# A nanobody against RecX: edits along a helical site

The target is the regulatory protein RecX from a Chloroflexota bacterium, possibly just one domain of it.

Target sequence: MEHGFLGDQTFAEHYVRRRSRSLGPLAISAELAARGVDRETAERALERLDPHKQLLAAHRLADRLAGNTRYASYRELLHSVGAKLLRRGFPMNVARAVCEGVWRGTGDTPDP

The site is formed by two helical stretches of RecX, one carrying Pro51, His52, Leu55, Leu56, His59 and Asp63, the other running from Asn93 to Thr106. The binder is a nanobody that meets them with its three CDR loops and with framework residues Tyr37 and Trp47.

Starting nanobody: EVQLVESGGGLVQAGGSLRLSCVASGINYNTESMAWYRQPPGNERDWVATIVPSLKIYADSVKGRFTVSRDNAKNTLYLQMNSLEPEDTATYYCWDIRKDIWGQGTLVTVSS

Predicted starting complex, target first:
């Protein structure tokens, strides 16, 4: 439990809402810890993160990172863009799903 | 110029089912990353469901009752709505996450 620090919970929730526009939950968790927010308070705030908004943030970031680059294969895109999404704290399943979406959206020839 | 056209809305009694379609038009357009939103009368648009490659996610209020799917050969996104309730009454919109394109909406009215 978040024992008695109502201000900490409110701070964490606003922090998560603001940062989730550009970072995944793993990175936000680390940032909250660095700011002295206890683990349970951070976890409660992150549980309120809308999974749809997480996918939106990851997709927008992936599109920016890919830019107009034409990748020779899906593996090349995943190694480049996907690795950066992981560094920004997005879970593996989100990073892979988003990269597949970017790959298919830049061409109608998905890698087998 | 890409257009999204929703259809399949109408009047249905509570407990009933309805299937909405969202057809995407345009040369070399694909619908890999899409979402459904709804706007109840007099309210803001609320997120309903999101589909990206390998992931489907739903708002808590529709989980278990609604299913999102797509037919890539027809460039069509579907929303199967079961066990409809009067609170599901809204104009339903499809949205292309990457291109930020909205359809015109299709009205669903659920009577008690």

Numbering is sequential along each chain and follows no antibody scheme. Every structure here is predicted, and every outcome comes from comparing computed interfaces, not from measurement. Each mutant is built on the best design so far and judged against it.

## The loops around His59, Asp63 and Arg104

The first mutant has aspartate in place of Glu32 and asparagine in place of Ser33. In the starting CDR1, Glu32 forms a salt bridge with the target's Arg104, and Ser33 hydrogen-bonds to its His59. Predicted affinity falls, and the model cannot place the nanobody reliably. Aspartate may be too short to reach Arg104, but the two effects cannot be separated.

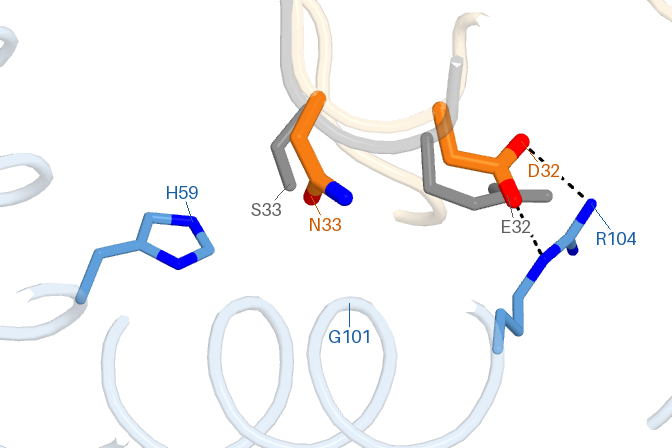
Asp32 and Asn33 near the target's His59, Gly101 and Arg104, with old side chains in gray, new ones in orange and target residues in blue. Each close-up shows one of several predicted models, with close polar atoms joined by dashes; the discussion ignores those that don't recur across predictions.

Next come asparagine in place of Pro53, which rests against the target's Glu100 and Gly101, and phenylalanine in place of Arg98, which lies along its His59 and pairs with its Asp63. The calculation strongly disfavors the pair and finds no dependable binding mode. Either the loss of proline's rigidity in CDR2 or a bulky ring beside Asp63 could be responsible.

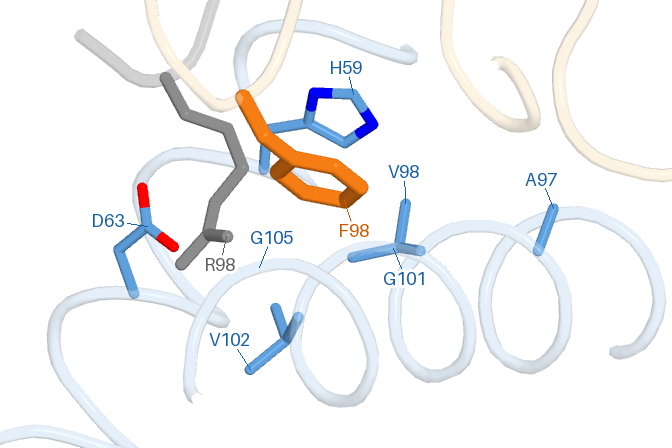
Phenylalanine in place of Arg98, near the target's His59, Asp63 and Val102.

Another CDR1 mutant puts lysine in place of Asn30, a hydrogen-bond partner of the target's Arg104 backbone, and aspartate in place of Ser33, next to its His59. It underperforms badly in silico, with the complex left uncertain. Lysine may be repelled by Arg104, and aspartate may be costly to bury.

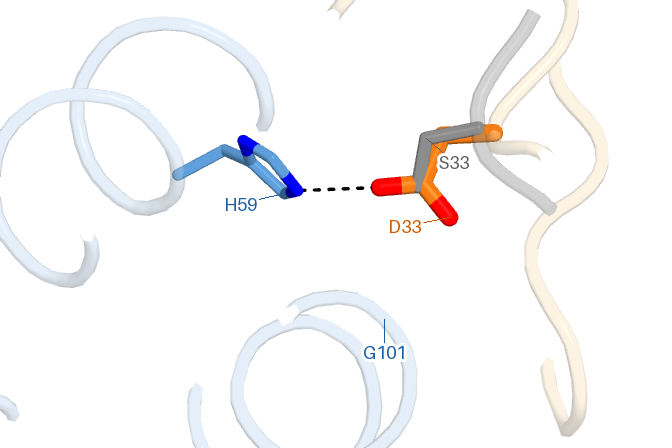
Aspartate in place of Ser33, beside the target's His59 and Gly101.

Tyrosine in place of Arg98 changes only the residue that meets the target's His59 and Asp63. This is predicted to be very harmful, and no trustworthy pose emerges. The edit removes the salt bridge and introduces a rigid ring, and this mutant cannot tell which matters more.

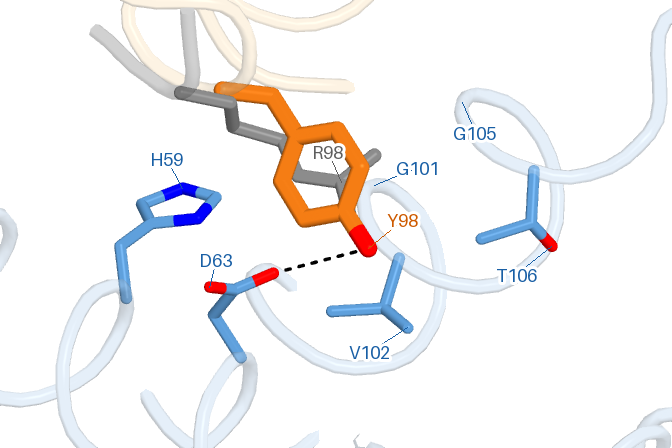
Tyrosine in place of Arg98, near the target's His59, Asp63 and Gly105.

Alanine in place of Ile97 trims a CDR3 side chain that touches the target's Leu56. Predicted affinity falls sharply, and the docking becomes unreliable. A methyl group probably cannot cover the leucine as isoleucine does, which suggests that this hydrophobic contact is an anchor.

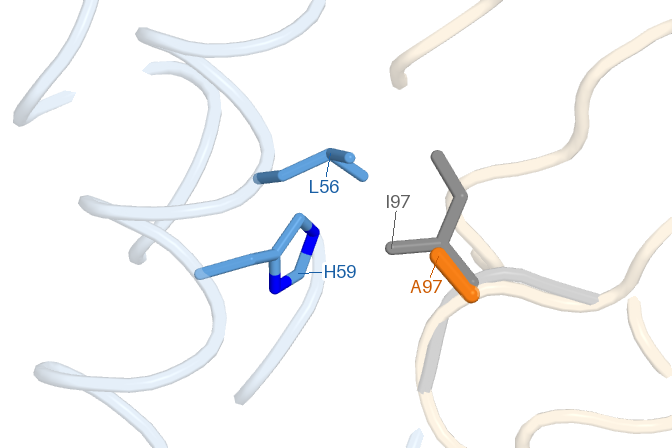
Alanine in place of Ile97, laid onto the earlier design's pose beside the target's Leu56 and His59.

Tryptophan in place of Glu32 exchanges the salt-bridge partner of the target's Arg104 for a large aromatic group. The calculation strongly favors it, and it becomes the best design so far. Trp32 lies against Arg104, while the binder's Thr50 gains contact with the target's Leu55. An indole can cover arginine's aliphatic stem and attract its charge through a cation–π interaction, plausibly offering more than an exposed ion pair.

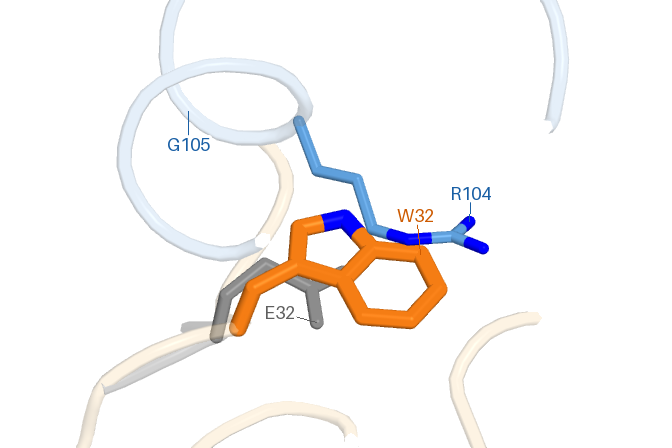
Tryptophan in place of Glu32, next to the target's Arg104 and Gly105.

## CDR2 across the two helices

With Trp32 carried forward, isoleucine in place of Val52 enlarges a side chain touching the target's Leu55 and Ala97. The edit is predicted to be harmless but no improvement, so valine stays. Ile52 keeps those contacts and reaches the target's Val98, so there appears to be room for an extra carbon.

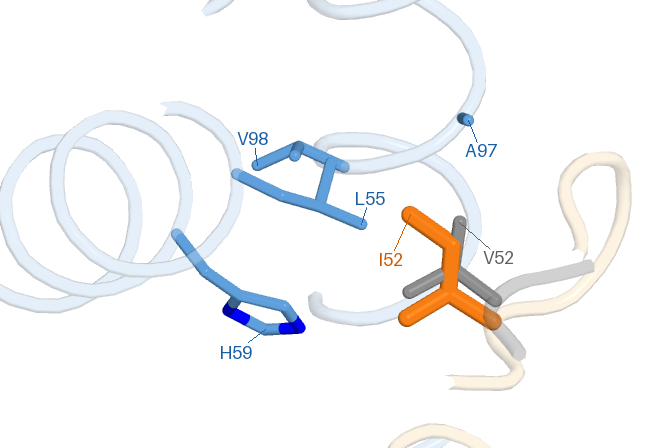
Isoleucine in place of Val52, among the target's Leu55, His59, Ala97 and Val98.

The next mutant combines tyrosine in place of Thr50 with arginine in place of Pro53. Thr50 hydrogen-bonds to the target's His52 and touches its Leu55, while Pro53 meets its Glu100, Gly101 and Arg104. Predicted affinity drops steeply, leaving no credible arrangement of the chains. Both replacements are much larger, so crowding is a reasonable guess.

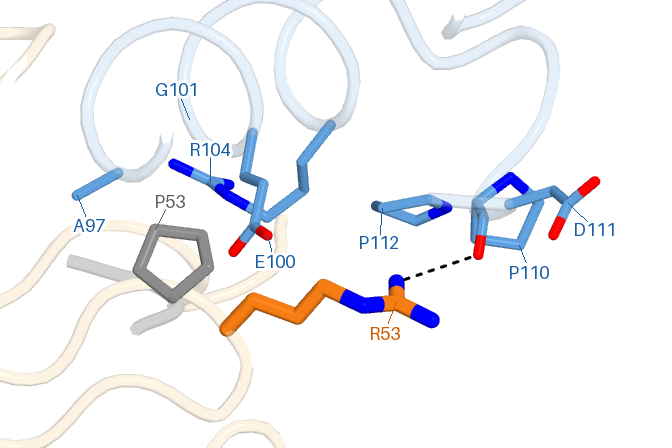
Arginine in place of Pro53, near the target's Ala97, Glu100, Gly101 and Arg104.

Glutamate in place of Trp32, lysine in place of the binder's Leu55 and arginine in place of Lys99 are then made together. Trp32 covers the target's Arg104, the leucine touches the target's own Leu55 and Ala97, and Lys99 has no consistent partner. The mutant underperforms by a wide margin in silico and cannot be positioned with confidence. Undoing the tryptophan gain probably contributes, as may a charge on a hydrophobic patch.

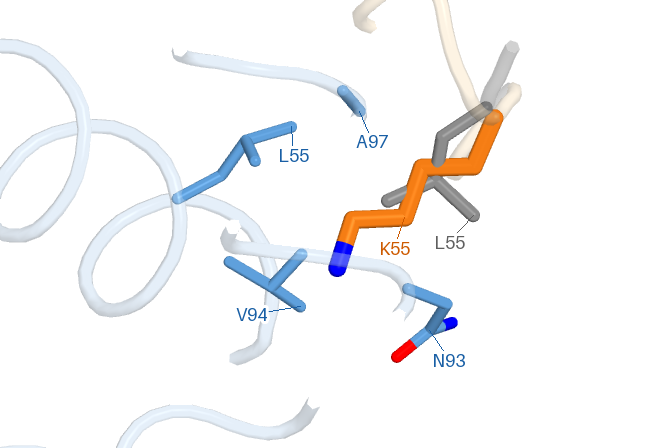
Lysine in place of the binder's Leu55, laid onto the earlier design's pose near the target's Leu55, Val94 and Ala97.

Within CDR2, one mutant takes isoleucine in place of Thr50, serine in place of Pro53 and threonine in place of Ile57. The old residues meet the target at His52 and Leu55, around Glu100, and at Pro51, His52 and Leu55, respectively. Predicted affinity holds level, and the edits are not kept. Ile50 reaches the target's Leu56, and Ser53 hydrogen-bonds to its Glu100. However, Thr57 only grazes the surface, and neither Ile50 nor Tyr37 hydrogen-bonds to His52, so gains and losses may cancel.

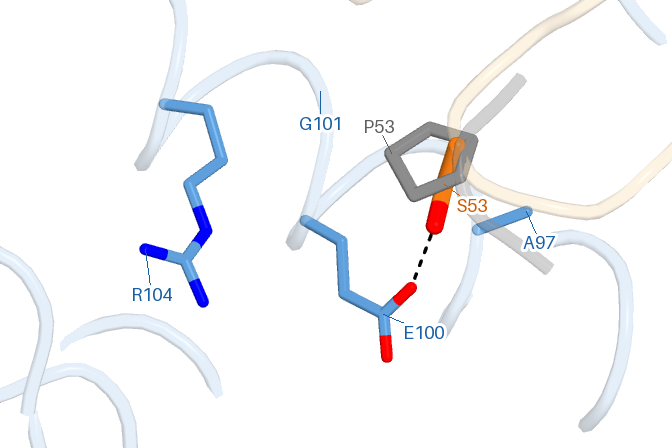
Serine in place of Pro53, beside the target's Ala97, Glu100 and Gly101.

## Around His59 and the Gly101 to Gly105 backbone

Serine in place of Arg98 removes a long side chain that touches the target's His59, pairs with its Asp63 and now hydrogen-bonds to its Gly105 backbone. The calculation is indifferent, and arginine is retained. Ser98 simply hydrogen-bonds to Asp63. The salt bridge therefore looks dispensable, and tyrosine's trouble here more likely came from its shape.

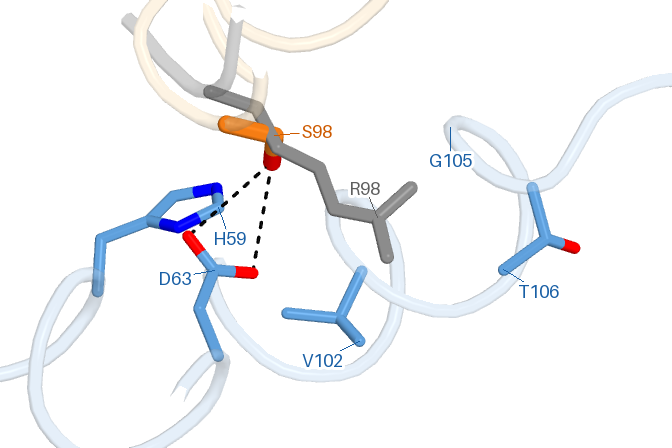
Serine in place of Arg98, near the target's His59, Asp63 and Gly105.

Tryptophan in place of Val52 brings a large ring to the contact with the target's Leu55 and Ala97. It is predicted to be harmful. Trp52 adds contacts with the target's His59 and Val98 and a hydrogen bond to the Ala97 backbone, but the binder's Ser33 loses His59 and Thr50 loses Leu55. A space that accepts isoleucine seems unable to take an indole without displacing its neighbors.

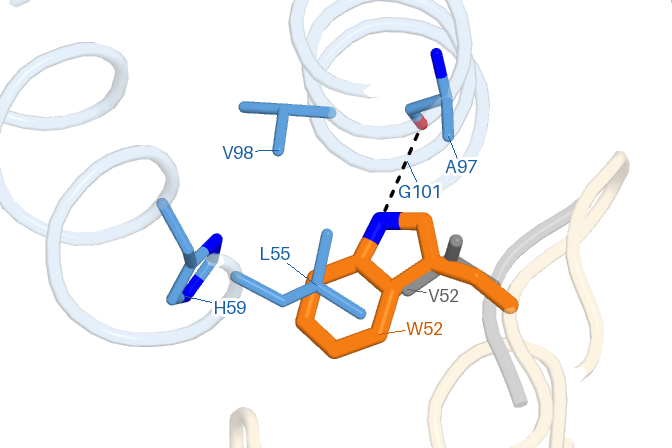
Tryptophan in place of Val52, among the target's Leu55, His59, Ala97 and Val98.

Valine in place of Thr31, which makes no regular contact, accompanies asparagine in place of Ser33, the hydrogen-bond partner of the target's His59. This mutant outperforms the best design so far in silico, and both edits are carried forward. Val31 stays clear of the target. Asn33 still touches His59 but hydrogen-bonds to the target's Gly101 backbone, and Arg98 picks up its Val102, while Thr50 and Val52 lose some packing. The amide's reach across the helices may help, although an indirect effect of valine is possible. Asn33 fared differently beside Asp32, so context appears to matter.

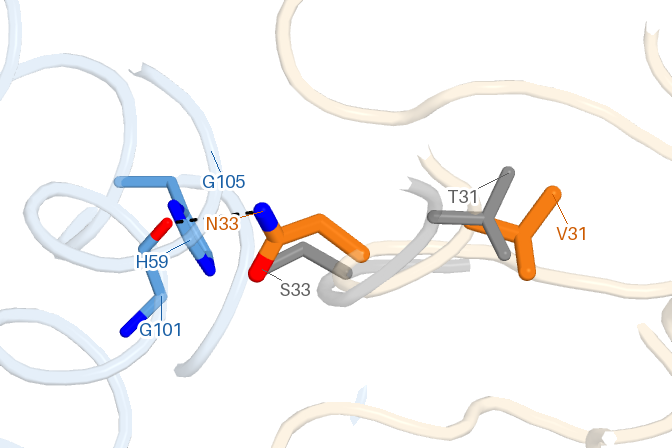
Val31 and Asn33, shown with the target's His59, Gly101 and Gly105.

Arginine in place of Lys99 alters another position with no lasting hold on the target. Predicted affinity is essentially unchanged, and lysine remains. Arg99 hydrogen-bonds to the target's Gly105 backbone, but a bond at the exposed rim probably gains little over one to water.

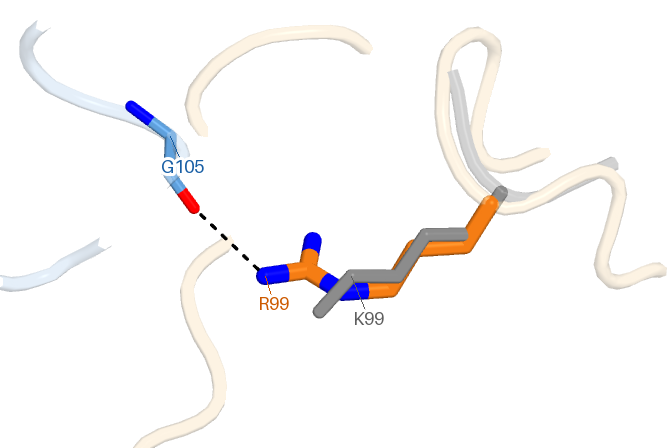
Arginine in place of Lys99, near the target's Gly105.

The following mutant has tyrosine in place of Trp32, glutamine in place of Asn33 and histidine in place of Arg98. The outgoing residues engage the target at Arg104, at His59 and Gly101, and at His59, Val102 and Asp63, respectively. The calculation heavily disfavors the combination. Yet Tyr32 still meets Arg104, Gln33 hydrogen-bonds to His59 and the Val102 backbone, and His98 hydrogen-bonds to Asp63. These contacts do not explain so large a loss.

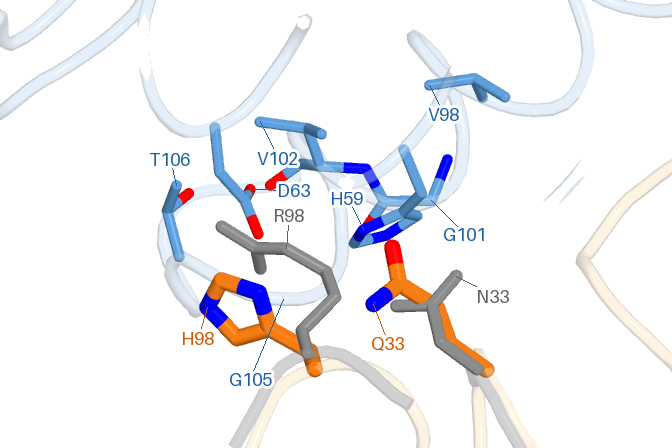
Gln33 and His98, among the target's His59, Asp63, Gly101 and Val102.

Phenylalanine in place of Trp32, against the target's Arg104, is paired with leucine in place of Arg98, the partner of its Asp63. Predicted affinity falls. Phe32 keeps Arg104, but Leu98 retains only His59. The binder's Lys99 gains a hydrogen bond to the Gly105 backbone, and Thr50 loses its packing against His52. A smaller ring and an unpartnered Asp63 could each contribute.

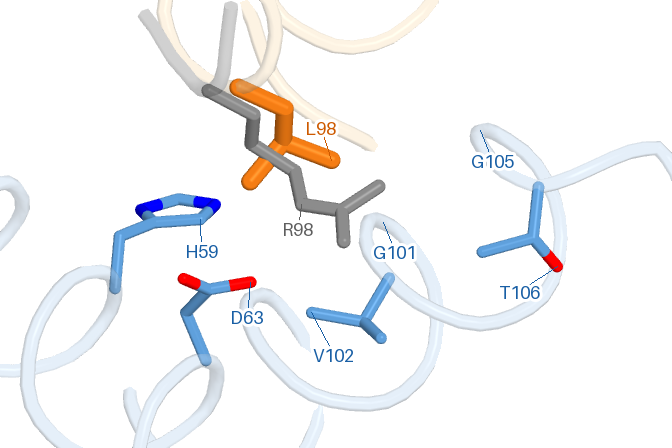
Leucine in place of Arg98, near the target's His59, Asp63 and Val102.

## CDR2 from Pro51 to Glu100

Isoleucine in place of Val52, alanine in place of Pro53 and valine in place of Ile57 reshape CDR2. At this stage Val52 touches the target's Leu55, Pro53 its Glu100, Gly101 and Arg104, and Ile57 its Pro51 and His52. The set is predicted to be helpful and is kept. Ile52 spans the target's Leu55, His59 and Ala97, Ala53 sits against Ala97 and Glu100, and Val57 meets Pro51 and Leu55. Elsewhere, Asn33 adds a hydrogen bond to His59, Trp47 reaches Pro51 and Thr50 regains Leu55, though Ile97 loses His59 and Arg98 loses Val102. Isoleucine alone was neutral earlier, so the smaller neighbors may let the loop settle closer, but no single edit can be credited.

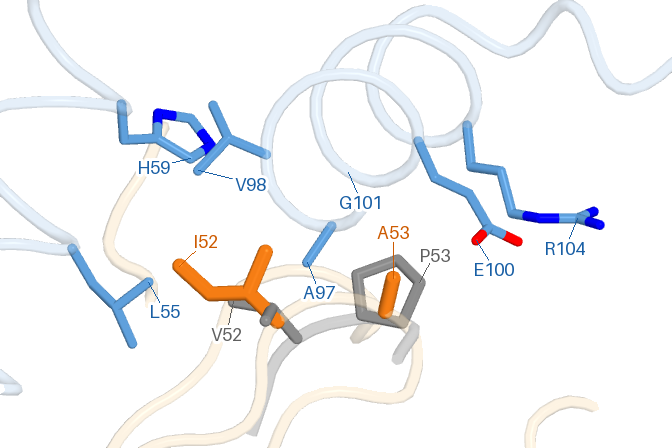
Ile52 and Ala53, facing the target's Leu55, His59, Ala97 and Glu100.

## The complete interface

This last mutant is the best overall, carrying Val31, Trp32, Asn33, Ile52, Ala53 and Val57. It far outperforms the starting nanobody in silico, and its interface is predicted with confidence.

Final nanobody: EVQLVESGGGLVQAGGSLRLSCVASGINYNVWNMAWYRQPPGNERDWVATIIASLKVYADSVKGRFTVSRDNAKNTLYLQMNSLEPEDTATYYCWDIRKDIWGQGTLVTVSS

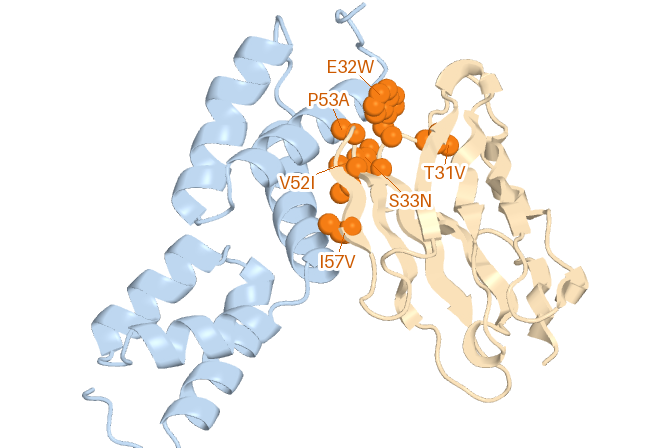
The whole final complex, with the target in pale blue, the binder in pale orange and side chains that differ from the start as orange spheres.

The predictions favor a binder that covers the target's Leu55, Leu56 and Ala97 with closely fitting hydrophobic side chains. That means keeping Ile97, whose truncation is costly, alongside Trp95 and the binder's Leu55, with valine or isoleucine at positions 52 and 57. Position 53 appears to suit a compact residue. The target's His52 is held by Tyr37, Trp47 and Thr50, although some of those hydrogen bonds seem exchangeable.

Toward the other end of the site, the clearest predicted gain is tryptophan at position 32 against the target's Arg104. Asparagine at 33, adopted together with Val31, links its His59 and Gly101, and either arginine or serine at 98 satisfies its Asp63.

The calculations argue against rings at position 98 and tryptophan at 52. Less certainly, since these edits came in combination, they discourage large residues at 50 and 53, new charges at 30, 33 and 55, and smaller aromatics at 32. Extra contacts are worth little in these models if they lie at the rim or push neighboring residues off the target.